# Redesigning an antibody Fv against a Sel1 repeat protein

The target was a Sel1 repeat family protein from Panagrolaimus sp. PS1159.

Target sequence, possibly a single domain: MGGINEAQHALGLAYEYGIGINKDCQKAAKWYEKAVKKGFIASAYKLGELYSNGLGVEKSDIKAFYHFKFGADEGDTEAMINLANSYIIADGTEKL

Starting Fv: VH: EVQLVESGGGLVQPKGSLKLSCAASGFTFSDFIMNWVRQAPGKGLEWVARIQTKSNSYATYYADSVKDRFTISRDDSQSMLYLQMNNLKTEDTAMYYCVRNRHYKYYSSNPVYKEYWGQGTLVTVSA VL: DIQMTQSTSSLSASLGDRVTISCRASQDIFNAVNWYQQKPDGTVKVLIYYTDTLQSGVPSRFSGSGSGTDYSLTISNLEQEDIATYFCQQRIDPPWTFGGGTKLEIK

Nothing here was measured in a laboratory: every structure and every effect on binding came from computational prediction.

Round 1. The first replacement was H:R50Y (H: and L: mark the antibody's heavy and light chains, target residues have no prefix, and each chain is numbered sequentially). This CDR-H2 arginine had hydrogen-bonded to the backbone of D73. Predicted binding was far weaker than for the starting design, which remained the reference, the best design so far. The variant could not be placed reliably on the target. A rigid, neutral ring was probably a poor substitute for a flexible, positive side chain beside the acidic pair D73 and E74.

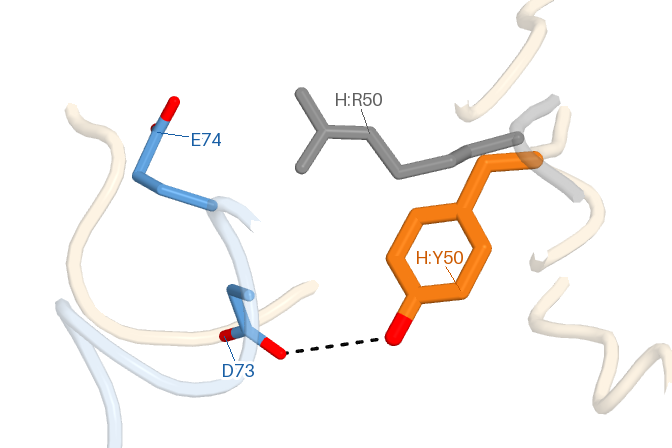
H:R50Y beside D73 and E74, with the old side chain in gray, the new one in orange and target residues in blue. Each close-up shows one of several predicted models, with close polar atoms joined by dashes; the discussion ignores those that don't recur across predictions.

Round 2. L:Y50A+L:R91I changed two light-chain loops. The CDR-L2 tyrosine had rested against V36, K37, G39 and F70, while the CDR-L3 arginine had formed a salt bridge with E74. Predicted affinity fell sharply, and the pair was dropped. No trustworthy binding arrangement emerged. Losing a broad aromatic surface and losing a charge partner could each have been costly, but this round could not separate the two.

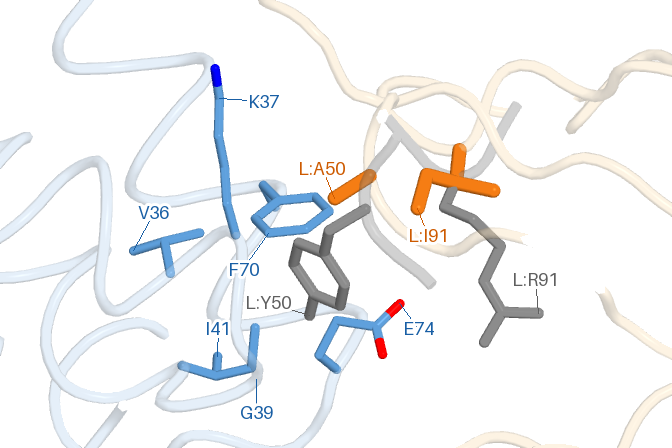
L:Y50A+L:R91I with target residues V36, K37, G39, F70 and E74.

Round 3. L:D93V replaced a CDR-L3 aspartate that had lain against K69 and formed a salt bridge with it. Predicted binding became much stronger, and the variant took over as the reference. The valine touched both K69 and Y66, and L:Q27 gained a hydrogen bond to Y66. A small hydrophobic group plausibly suited the tyrosine ring and the lysine's carbon chain better. Charged groups pay a price for shedding water, and a salt bridge does not always repay it.

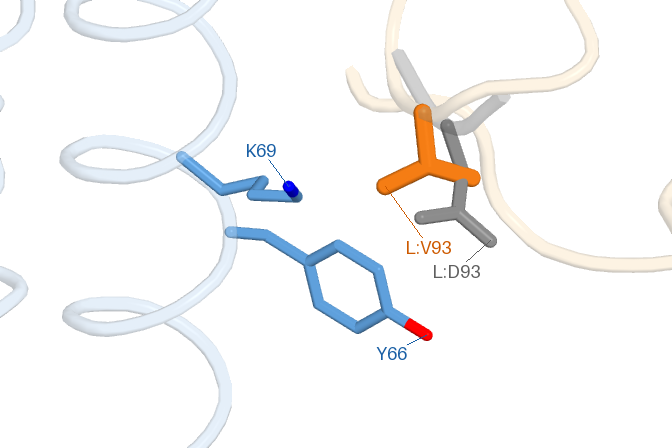
L:D93V next to target residues Y66 and K69.

Round 4. Next door, L:I92L exchanged an isoleucine that had contacted Y66 and F70 for its isomer. The result was a large fall in predicted affinity, so isoleucine stayed. Leucine still reached Y66 but no longer F70, and H:Y104 lost its contact with E74. Because the two side chains match in size and differ in where they branch, the site appeared to need a particular shape as well as hydrophobicity.

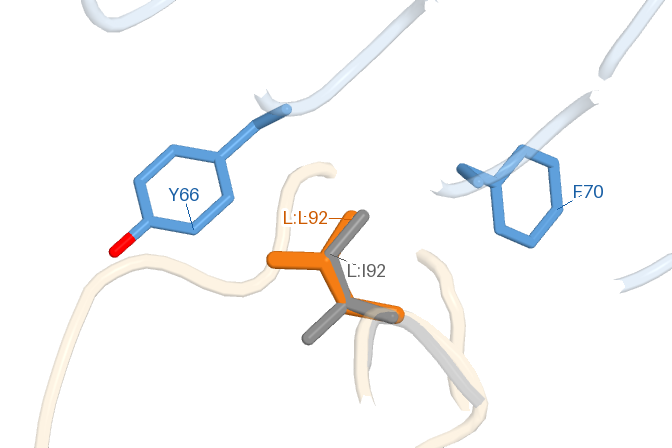
L:I92L with target residues Y66 and F70.

Round 5. H:Y104S shortened a CDR-H3 tyrosine that had spread across I41, A42, E74, G75 and D76, with a backbone-to-backbone hydrogen bond to I41. Predicted affinity rose, and the serine was carried forward. It retained the backbone bond and the contact with I41 while giving up the others, and the backbone of H:K105 gained a hydrogen bond to N5. The ring may have been crowding the site, so that a smaller residue let the loop settle more comfortably.

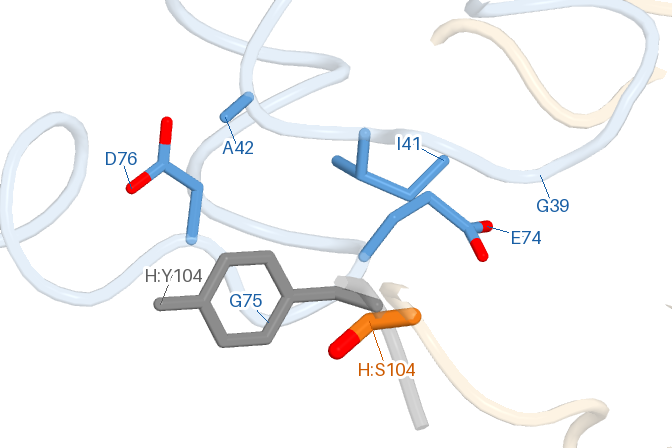
H:Y104S among target residues I41, A42, E74, G75 and D76.

Round 6. H:N56S trimmed a CDR-H2 asparagine that had hydrogen-bonded to T77 and the backbone of G75 while leaning on T77 and M80. Predicted binding came out far weaker, leaving the reference unchanged. Serine only grazed G75 and M80, and the framework residue H:Y61 lost its packing against D73. Although still polar, serine was probably too short to stand in for an amide that could bridge neighboring partners.

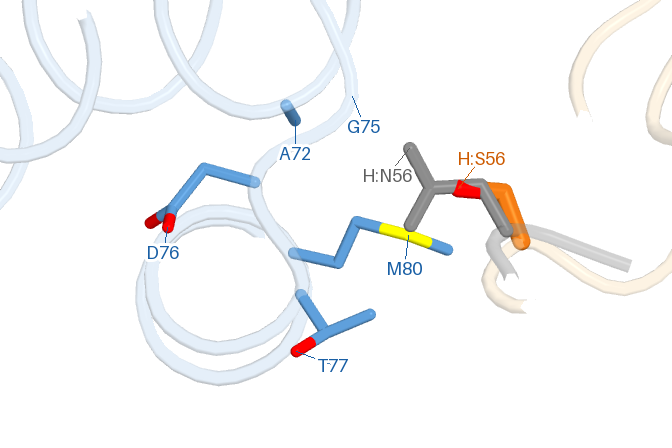
H:N56S near target residues G75, T77 and M80.

Round 7. L:Y50R put an arginine in place of the tyrosine that now lay against V36, K37 and F70. Predicted affinity fell steeply, and the replacement was discarded. The modelled complex was too uncertain to reveal new contacts. Arginine likely covered this largely nonpolar patch less well than a ring, and it would also have brought a positive charge close to K37.

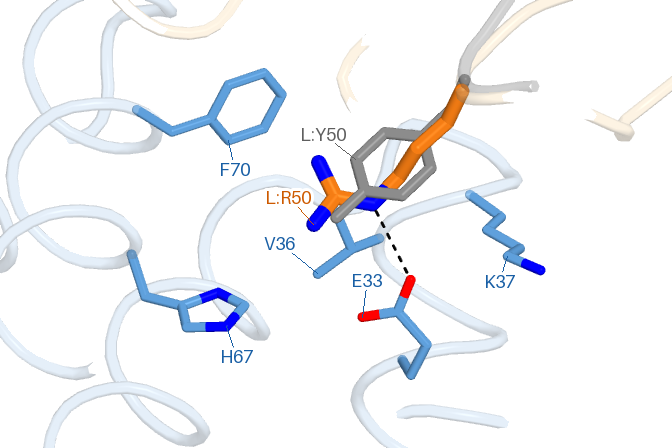
L:Y50R with target residues E33, V36, K37, H67 and F70.

Round 8. L:Y50E placed the opposite charge at the same position, again removing the ring from V36, K37 and F70. Predicted binding was far weaker here too, and the reference kept its tyrosine. Once more there was no dependable structure to inspect. Glutamate could in principle have paired with K37, so the poor showing of both charges pointed to lost aromatic packing as the common cause. That reading also fitted the alanine in round 2.

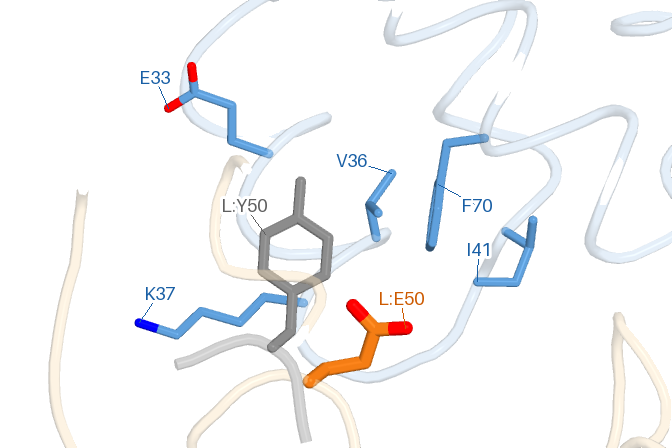
L:Y50E with target residues E33, V36, K37, I41 and F70.

Round 9. H:K105Y replaced a CDR-H3 lysine that had touched F40 and used its backbone to hydrogen-bond to N5 and the backbone of G39. Predicted affinity was essentially unchanged, and the lysine stayed. Tyrosine preserved all those interactions and added a contact with I41. The position seemed to contribute mainly through its backbone, which either residue could supply.

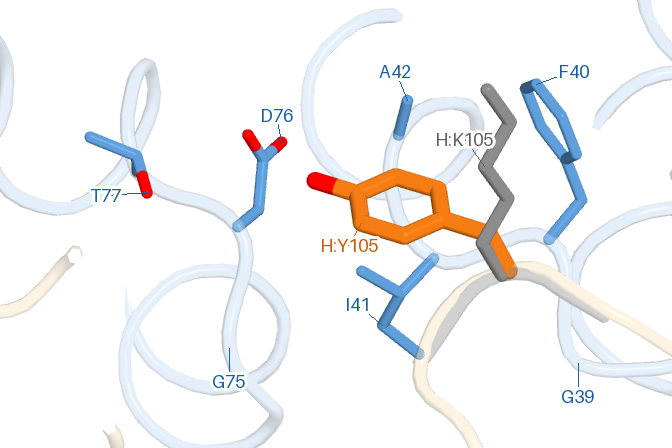
H:K105Y beside target residues G39, F40 and I41.

Round 10. H:S104N+H:Y107E altered two CDR-H3 positions together. The serine had held I41 through packing and a backbone hydrogen bond, and the tyrosine had rested on K38 and hydrogen-bonded to it. Predicted binding was stronger, making this the new reference. Asparagine kept the I41 interactions and added a hydrogen bond to the backbone of E74. Glutamate left K38 for I4 and N5, touching both and hydrogen-bonding to their backbones. The amide may have offered extra reach without a ring's bulk, and an acidic group generally suits the exposed backbone NH groups at the start of a helix. Neither replacement could be credited individually.

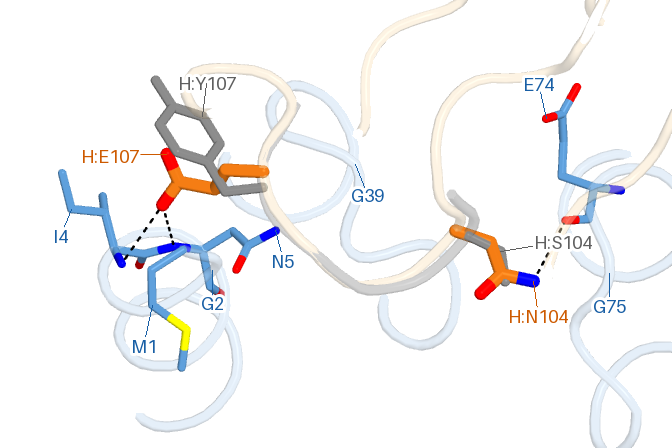
H:S104N+H:Y107E with target residues I4, N5, G39, E74 and G75.

Round 11. H:N101E swapped out a CDR-H3 asparagine that had hydrogen-bonded to E74. A steep fall in predicted affinity followed, and the asparagine was retained. The prediction did not settle on a credible complex. Charge repulsion was the likely explanation, since a neutral hydrogen-bond donor facing E74 had become a longer, negative side chain that could not donate that bond.

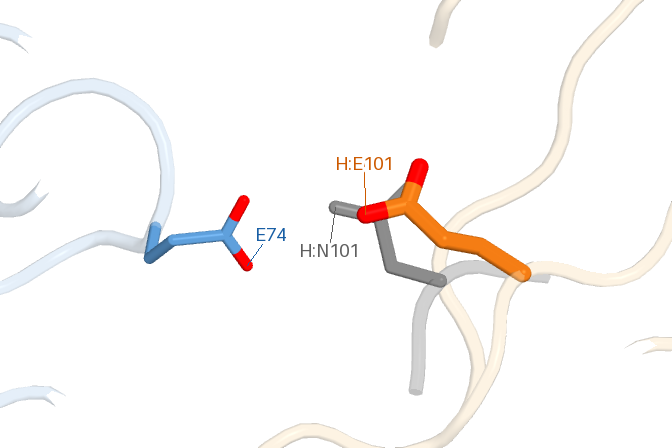
H:N101E and target residue E74.

Round 12. H:N56Y+H:R102G enlarged one side chain and removed another. The asparagine had engaged G75, T77 and M80, and the CDR-H3 arginine had hydrogen-bonded to the backbones of V36 and K37. Predicted binding was much weaker, so neither was kept. With no reliable placement of the antibody, the cause remained open. Tyrosine might have been too bulky for its site, while glycine might have cost the arginine's bonds and loosened the loop.

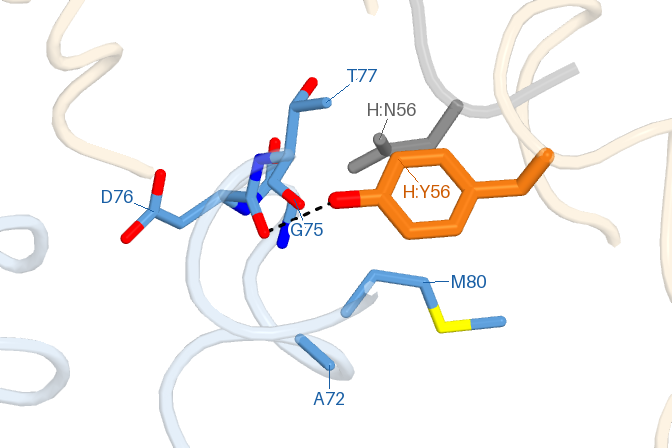
H:N56Y near target residues G75, T77 and M80.

Round 13. H:E107S shortened the glutamate that had lain against I4 and N5 and bonded to their backbones. Predicted affinity held about level, and the reference stood. Serine made only glancing contact with N5 and K38, and L:P94 lost its contact with K69. The glutamate's bonds therefore looked dispensable, suggesting that the gain in round 10 owed more to H:N104, to the removal of H:Y107, or to both.

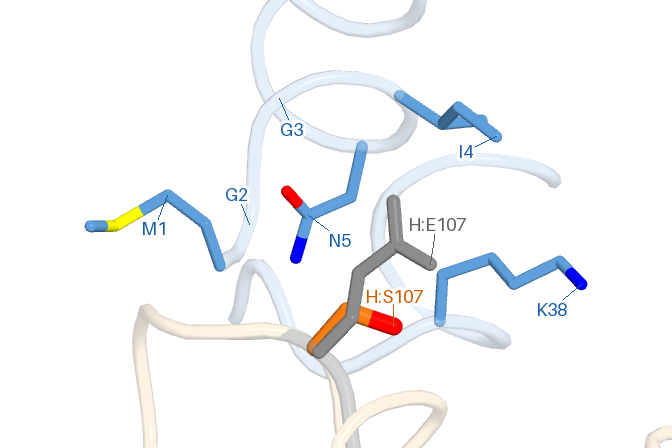
H:E107S with target residues I4, N5 and K38.

Round 14. L:T53Y introduced a ring where a CDR-L2 threonine had only brushed K37. There was no appreciable change in predicted binding, and the threonine remained. Tyrosine lay against K37 and K38, and L:Y50 picked up a contact with E33. The added contacts did not explain the flat result, though packing against flexible surface lysines may simply have been worth little.

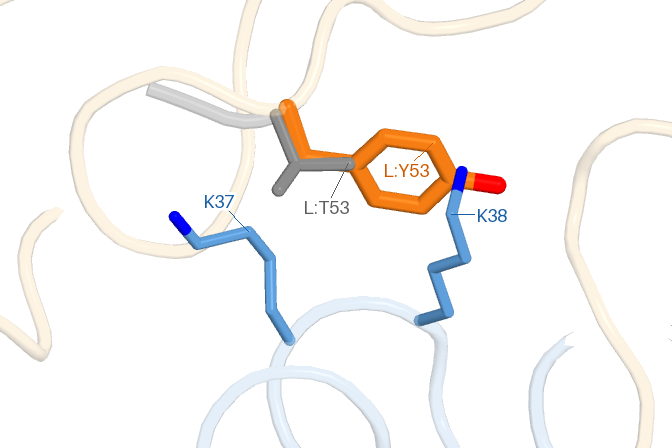
L:T53Y beside target residues K37 and K38.

Round 15. L:Q27L replaced the CDR-L1 glutamine that had hydrogen-bonded to Y66. Predicted affinity stayed much the same, and the replacement was not adopted. Leucine lost the bond and scarcely reached Y66. That bond apparently mattered little, which hinted that the benefit in round 3 had come mostly from the change at L:93 itself.

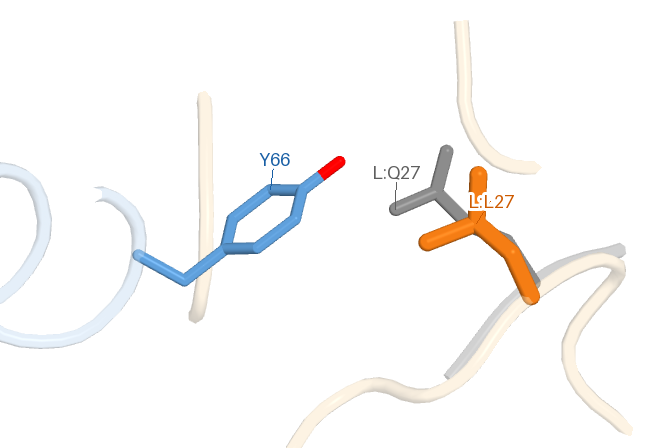
L:Q27L next to target residue Y66.

The best design overall was the reference set in round 10. It carried L:D93V+H:Y104N+H:Y107E relative to the start, with far stronger predicted binding and a confidently modelled interface.

Final Fv: VH: EVQLVESGGGLVQPKGSLKLSCAASGFTFSDFIMNWVRQAPGKGLEWVARIQTKSNSYATYYADSVKDRFTISRDDSQSMLYLQMNNLKTEDTAMYYCVRNRHNKYESSNPVYKEYWGQGTLVTVSA VL: DIQMTQSTSSLSASLGDRVTISCRASQDIFNAVNWYQQKPDGTVKVLIYYTDTLQSGVPSRFSGSGSGTDYSLTISNLEQEDIATYFCQQRIVPPWTFGGGTKLEIK

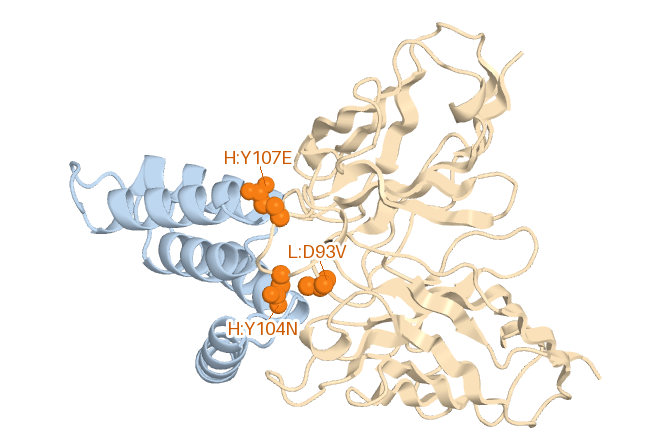
The whole final complex, with the target in pale blue, the binder in pale orange and the side chains that differ from the start as orange spheres.

Around the target's D73 and E74, the predictions favored positive charges and hydrogen-bond donors. In the final model, H:R50 and L:R91 formed salt bridges with E74, and H:N101 hydrogen-bonded to it. Nearby, H:56 did best as an asparagine spanning G75 and T77. H:I33, H:Q52, H:Y61 and L:W96 also lined the acidic patch but were never varied.

Across V36, Y66 and F70, the predictions favored well-fitted nonpolar surfaces: an aromatic ring at L:50, isoleucine at L:92 and valine over aspartate at L:93. Along G39 to I41, they favored a CDR-H3 loop held by backbone hydrogen bonds, with a compact polar residue at H:104. Positions H:105, L:27 and L:53 tolerated the replacements tried, and serine served about as well as glutamate at H:107.

The changes to avoid, by these predictions, were a charge of either sign at L:50, an acid at H:101, tyrosine in place of H:R50, and even the seemingly mild steps to leucine at L:92 or serine at H:56.